# Side-chain replacements in a minibinder against a Pleosporales protein

The target is a transcription factor domain-containing protein from Pleosporales, possibly a single domain of it. Its largely helical binding site mixes aromatic and aliphatic side chains with charged ones.

Target sequence: MARIATIYHHLHAKLRLRKWSPTGVANFVFQADDQLADVIEHLPVHLQHCDDTSISNQQELQNRFPWIATQRTSLVIVLLYFRLAINRVLQVYWLEGSTNFARARAICLSSAVGVIRCATTGQEHFSRLRSWDFAMLIFSATVTLALEVRRVDDADPQLIEAIADSVQTLERVESQNNLAKEARRILDEMRLV

Starting minibinder, 63 residues forming two helices: MTLQDILEFINVLIEDLRLFEDLAEKWRKAGSKRAARRIRSFVKSLRESMMYLKKKVEEAIAN

Predicted structure:
């Protein structure tokens, strides 16, 4: 986790140094994604170091932030979100008409679908949590998909399905979660165009 | 996942809020002032929740 956060912060620190060409930005994104892939390959090191059932002080946090309670599922969602966030840096270019960066687009969109699917498939577990992280992760991934669907005339049905699933899930919990209510309202406004 | 890992993830999410601030400004400039206001309010609420959780995680680490 600390290595993953470092990868993310280093990428954005480099991007803030000056205005880079699209190719320069893409090189930084590719380097960050390669480093993330290396972390994923060595993931068992973290599992060897900490068993989620052995941490005695986690119960308070699990009750308040239940995505923490399912360590394997939480890790998958976190990794998919980082992959989405890193590759999404390039989304502005293909939204503006660039035909480059097809690999980054594929990774970005599949990671966004993955975030939504993981959050909605474990719905009994995650829907009980009704926390700010649920609303943020769903919103962030769904915004990415909504922008892509507007970019193309014939969007992949998987993107459309994932958007629908996210809106439905937010609707289901909005009476108990103000952030889910506001996220759903924003997504509805994005679709009125 | 350790408490330190959770803290690092919260810090990343706080930084990632800049994306939503940029989206709100784009929508304000395009004439969608209601959408921009909703996004900015959403970001404010998220930031408050994240700072609260960050404080609680820091306290748990120090204990």
């Amino acid at each position: 986790m600390a290595r993953i956060a470092t990868i993310y912060h280093h990428l954005h620190a480099k991007l803030r140094l000056r205005k880079w060409s699209p190719t320069g930005v893409a090189n930084f994104v590719f380097q960050a994604d390669d480093q993330l892939a290396d972390v994923i390959e060595h993931l068992p090191v973290h599992l060897q170091h900490c068993d989620d059932t052995s941490i005695s002080n986690q119960q308070e946090l699990q009750n308040r932030f239940p995505w923490i309670a399912t360590q394997r599922t939480s890790l998958v969602i976190v990794l998919l979100y980082f992959r989405l966030a890193i590759n999404r840096v390039l989304q502005v270019y293909w939204l503006e008409g660039s035909t480059n960066f097809a690999r980054a687009r594929a990774i970005c969109l599949s990671s966004a679908v993955g975030v939504i699917r993981c959050a909605t498939t474990g719905q009994e577990h995650f829907s009980r949590l009704r926390s700010w992280d649920f609303a943020m992760l769903i919103f962030s991934a769904t915004v990415t998909l909504a922008l892509e669907v507007r970019r193309v005339d014939d969007a992949d049905p998987q993107l459309i399905e994932a958007i629908a699933d996210s809106v439905q899930t937010l609707e289901r919990v909005e009476s108990q979660n103000n952030l889910a209510k506001e996220a759903r309202r924003i997504l509805d406004e994005m679709r009125l165009v | 996942m350790t408490l330190q890992d959770i803290l690092e993830f919260i810090n990343v999410l706080i930084e990632d809020l800049r994306l939503f601030e940029d989206l709100a400004e784009k929508w304000r400039k395009a004439g969608s002032k209601r959408a921009a206001r909703r996004i900015r309010s959403f970001v404010k609420s998220l930031r408050e929740s994240m700072m609260y959780l960050k404080k609680k995680v820091e306290e748990a680490i120090a204990n």

All structures and binding changes here come from computation, not experiment. Each variant modifies the current lead, initially the starting design, and is compared with it. Replacements are always in the binder.

## 1. What does leucine 19 to tyrosine do in the first helix?

Prediction: The variant ranks far higher and becomes the current lead. Leucine rests against target Arg88; tyrosine keeps that contact and adds a hydrogen bond to target Gln91. A hydroxyl-tipped ring probably suits this polar patch by offering both packing and hydrogen bonding.

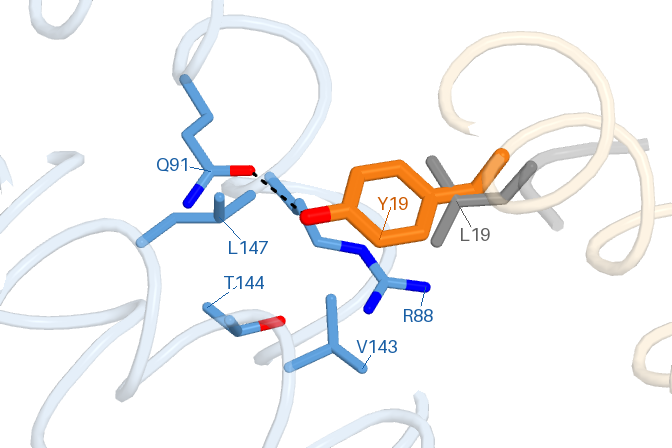
Leucine 19 (gray) to tyrosine (orange), with target residues including Arg88 and Gln91 in blue. Here and below, any dashes link polar atoms that lie close in one sampled model; the text goes by what most predictions agree on, which may be fewer bonds.

## 2. How does leucine 53 to asparagine fare in the second helix?

Prediction: Predicted affinity increases, and the replacement is kept. Leucine only grazes target Trp132, whereas asparagine lies against it and forms a hydrogen bond. Binder Ile10 and Leu13 also gain contact with Trp132, so closer engagement of this ring may explain the improvement.

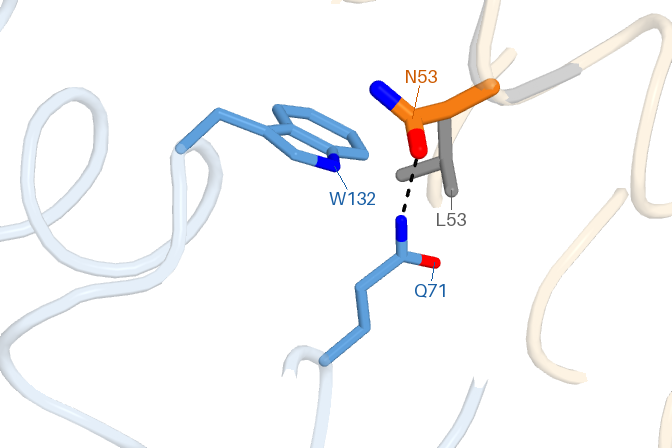
Leucine 53 to asparagine near target Gln71 and Trp132, with the old binder overlaid on the new pose.

## 3. What follows from isoleucine 39 to tryptophan?

Prediction: This replacement is predicted to destabilize the complex and is dropped. From the second helix, isoleucine touches target Ile186, while tryptophan also reaches Phe139, Val143 and Met190. However, binder Trp27 loses target Met190 and binder Leu17 loses target Met136, suggesting that the bulky ring disrupts neighbouring packing.

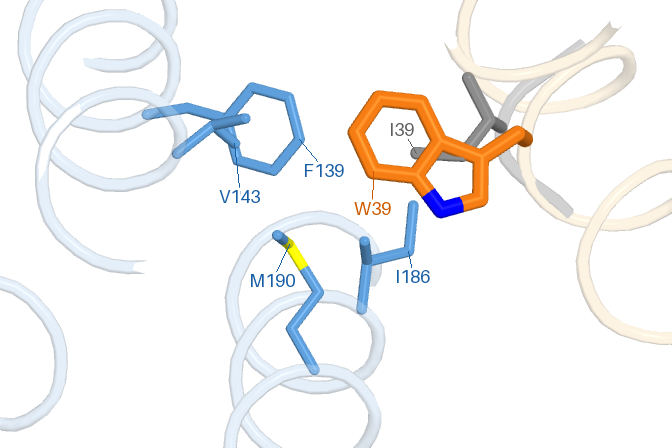
Isoleucine 39 to tryptophan among target Phe139, Val143, Ile186 and Met190.

## 4. How does leucine 46 to alanine compare?

Prediction: It ranks about the same, so leucine stays. Midway along the second helix, alanine retains target Leu179 but no longer reaches Met136. Elsewhere, some contacts with target Trp132 disappear, while binder Arg38 gains packing against target Ile186 and Glu189, possibly compensating.

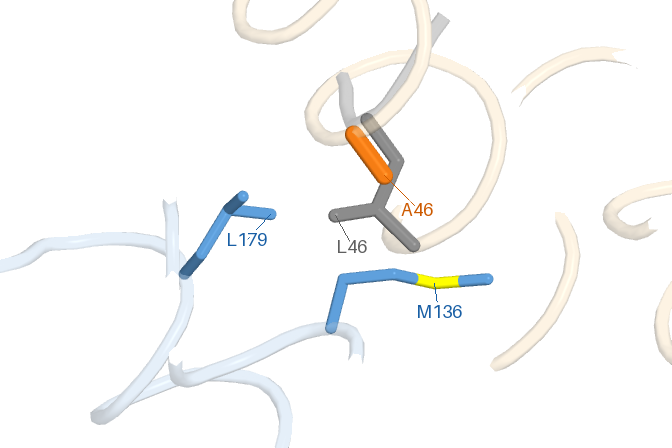
Leucine 46 to alanine beside target Met136 and Leu179.

## 5. What happens with asparagine 53 to methionine?

Prediction: Modelled affinity holds roughly steady, and asparagine remains. Methionine gives up the hydrogen bond to target Trp132 but lies against both that ring and Trp67. Its flexible, nonpolar chain may make up for the missing bond.

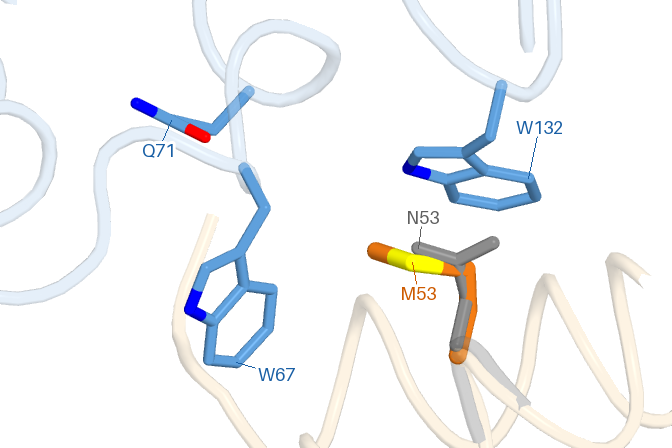
Asparagine 53 to methionine with target Trp67, Gln71 and Trp132.

## 6. What is the effect of alanine 35 to leucine?

Prediction: The replacement is expected to enhance affinity and joins the current lead. Early in the second helix, alanine scarcely reaches target Glu189; leucine settles against Glu189 and Met190. The added nonpolar contact appears to outweigh the loss of binder Asn53's hydrogen bond to target Trp132.

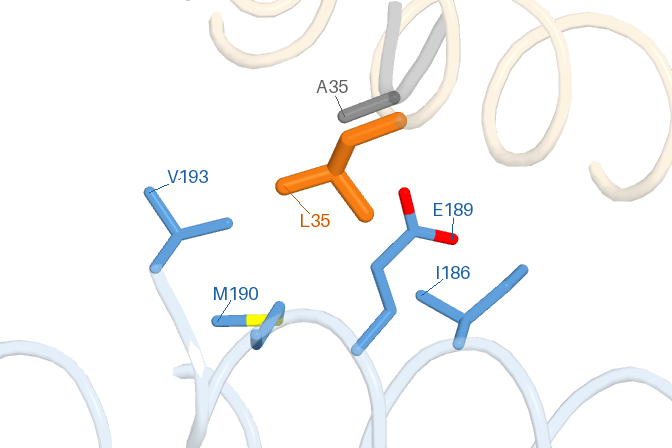
Alanine 35 to leucine near target Ile186, Glu189, Met190 and Val193.

## 7. Where does asparagine 53 to histidine rank?

Prediction: It ranks about level with the current lead and is not adopted. Both side chains contact target Trp67 and Trp132, although binder Ser49 loses Trp132 in the variant. Contact with these rings seems to matter more than which side chain supplies it.

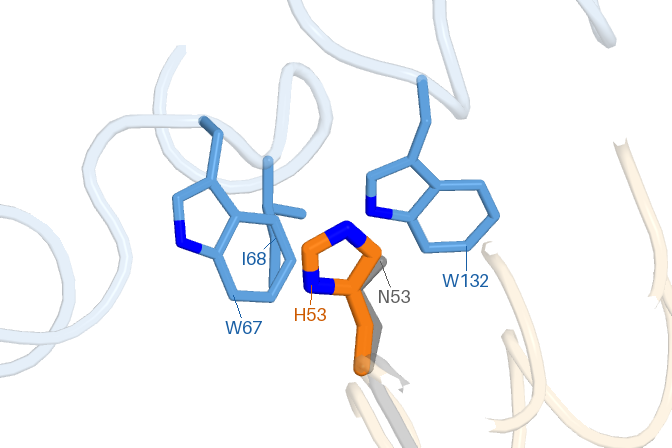
Asparagine 53 to histidine beside target Trp67, Ile68 and Trp132.

## 8. What does glutamate 8 to aspartate do?

Prediction: Computed affinity barely moves, and glutamate stays. This first-helix glutamate touches target Ala2 and hydrogen bonds to its backbone. The shorter aspartate merely brushes target Met1, Ala2 and Ala5, suggesting that the bond contributes little.

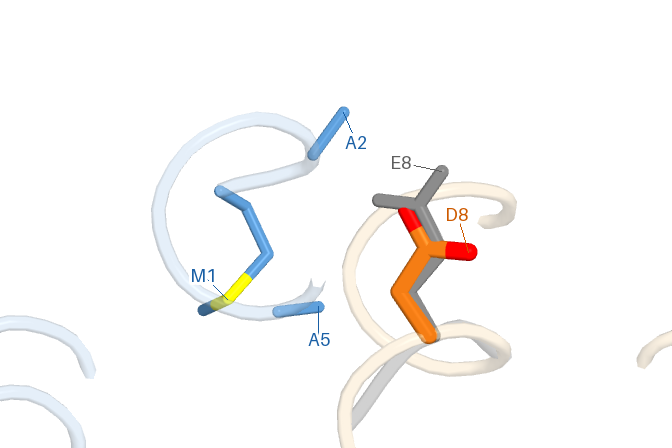
Glutamate 8 to aspartate near target Met1, Ala2 and Ala5.

## 9. How does serine 45 to alanine fare?

Prediction: By the model, the variant is about as likely to bind, so serine remains. Either side chain at this second-helix position only skims target Leu179, so removing the hydroxyl probably sacrifices little.

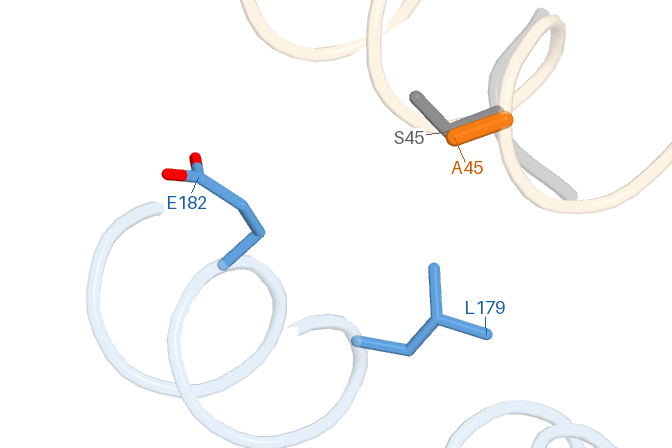
Serine 45 to alanine with target Leu179 and Glu182.

## 10. What follows from aspartate 16 to asparagine?

Prediction: The complex's predicted stability is essentially unchanged, and aspartate is retained. From the first helix, aspartate hydrogen bonds to target Tyr8 and Tyr81 and forms a salt bridge with Arg88. Neutral asparagine hydrogen bonds to all of them, suggesting that the polar network matters more than the charge.

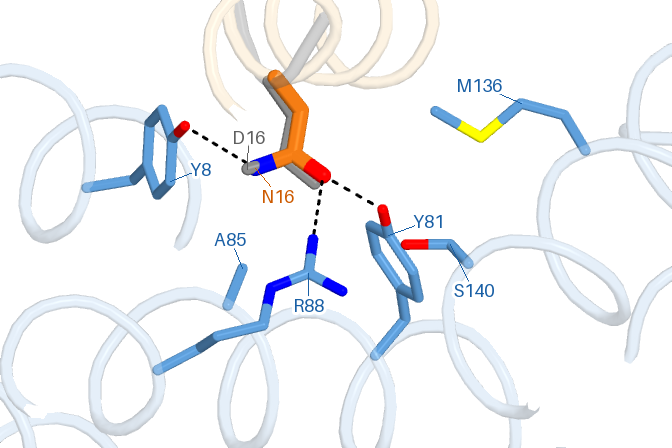
Aspartate 16 to asparagine among target residues including Tyr8, Tyr81 and Arg88.

## 11. What happens with tyrosine 19 to aspartate?

Prediction: Predicted affinity decreases, so tyrosine stays. Aspartate forms a salt bridge with target Arg88 but forfeits the ring's packing there and the hydrogen bond to Gln91. Binder Phe20 also loses target Val143. Charge pairing apparently cannot substitute for tyrosine's reach and surface.

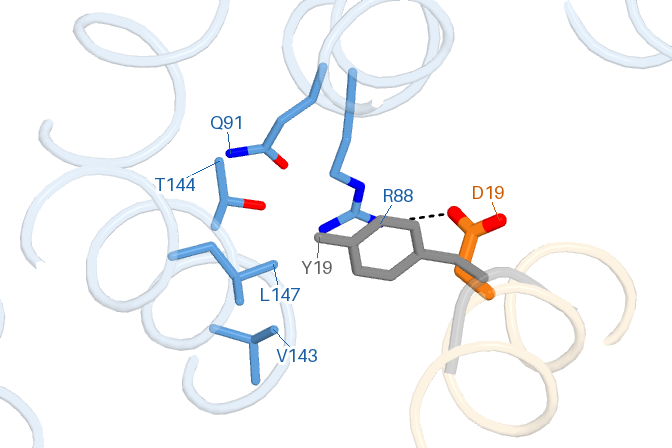
Tyrosine 19 to aspartate near target Arg88, Gln91 and Val143.

## 12. How does lysine 26 to arginine compare?

Prediction: The ranking hardly shifts, and lysine is kept. Both positively charged side chains sit late in the first helix and make only glancing contact with target Val92, which probably leaves little to distinguish them.

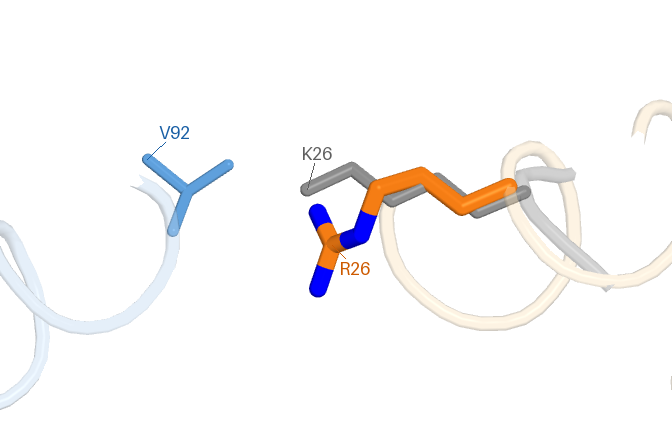
Lysine 26 to arginine beside target Val92.

## 13. What is the effect of phenylalanine 9 to tryptophan?

Prediction: Affinity is expected to stay similar, leaving the current lead unchanged. Both rings reach from the first helix to target Val78, Phe82 and Leu137. Tryptophan adds contact with target Tyr81 and a hydrogen bond to Asp133. Losses elsewhere, including binder Phe20's contact with target Val143, may offset these gains.

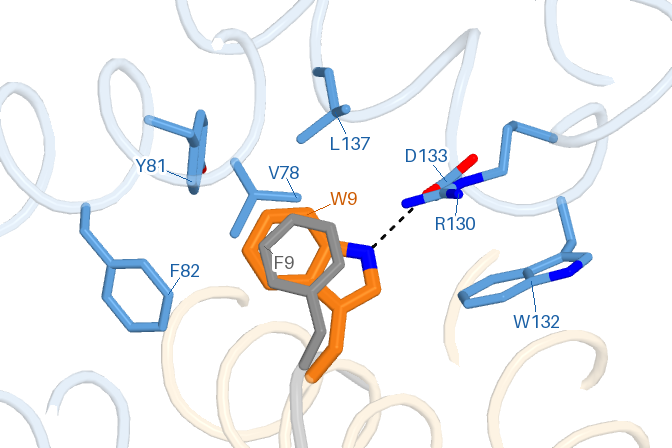
Phenylalanine 9 to tryptophan among target Val78, Tyr81, Phe82, Asp133 and Leu137.

## 14. Where does leucine 3 to phenylalanine rank?

Prediction: It ranks much the same and is not carried forward. At the start of the first helix, leucine touches target Phe65; phenylalanine also meets Leu61 and Arg64. The contacts do not explain why this brings no gain.

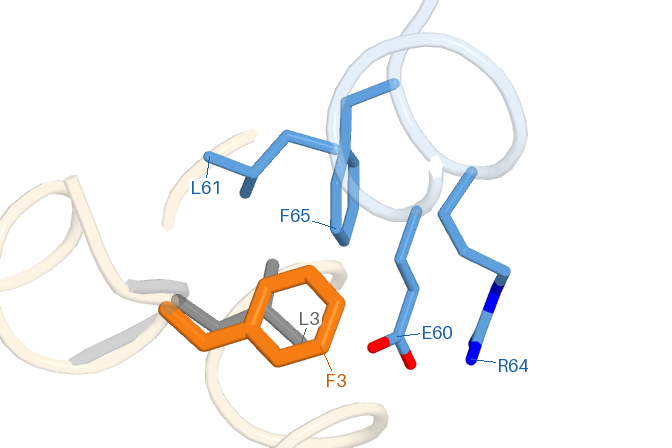
Leucine 3 to phenylalanine near target Glu60, Leu61, Arg64 and Phe65.

## 15. What does phenylalanine 20 to valine do?

Prediction: The variant is far less likely to bind, by the model, and is set aside. The first-helix ring spans target Met136, Phe139, Ser140 and Val143, whereas valine reaches only Met136 and Phe139. The smaller side chain probably leaves this mostly nonpolar surface underfilled, and valine is also less suited to helices.

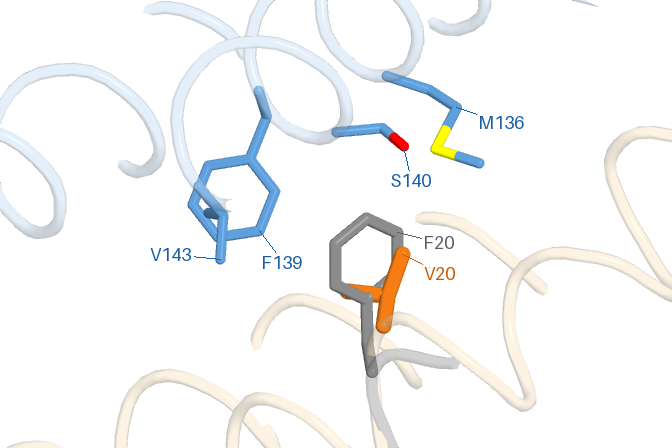
Phenylalanine 20 to valine against target Met136, Phe139, Ser140 and Val143.

## Which design ranks highest?

The final lead combines leucine 19 to tyrosine, alanine 35 to leucine and leucine 53 to asparagine. It ranks far higher than the start, and its interface is predicted with confidence.

Final sequence: MTLQDILEFINVLIEDLRYFEDLAEKWRKAGSKRLARRIRSFVKSLRESMMYNKKKVEEAIAN

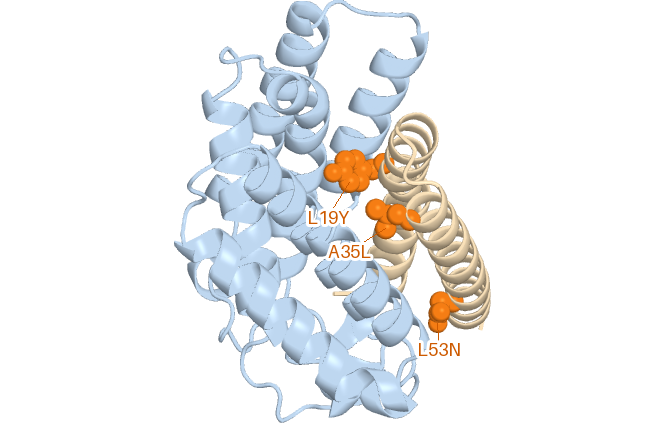
The final complex, with the target pale blue, the binder pale orange and side chains differing from the start as orange spheres.

## What does this target want from a binder?

On the binder's first helix, the predictions favor a broad nonpolar ring at position 20, covering target Met136, Phe139 and Val143, and tyrosine at 19, reaching target Arg88 and Gln91. Position 16 accepts aspartate or asparagine in its polar network, and position 9 accepts phenylalanine or tryptophan.

On the second helix, they favor leucine at 35 against target Glu189 and Met190, and moderate nonpolar bulk at 39. At 53, asparagine, methionine and histidine all engage target Trp132 and rank similarly. Binder Val12 and Phe42 also pack broadly, though no variant tests them.

The predictions argue against valine at 20, aspartate at 19 and tryptophan at 39. An extra contact or salt bridge is best weighed against the packing it may cost nearby.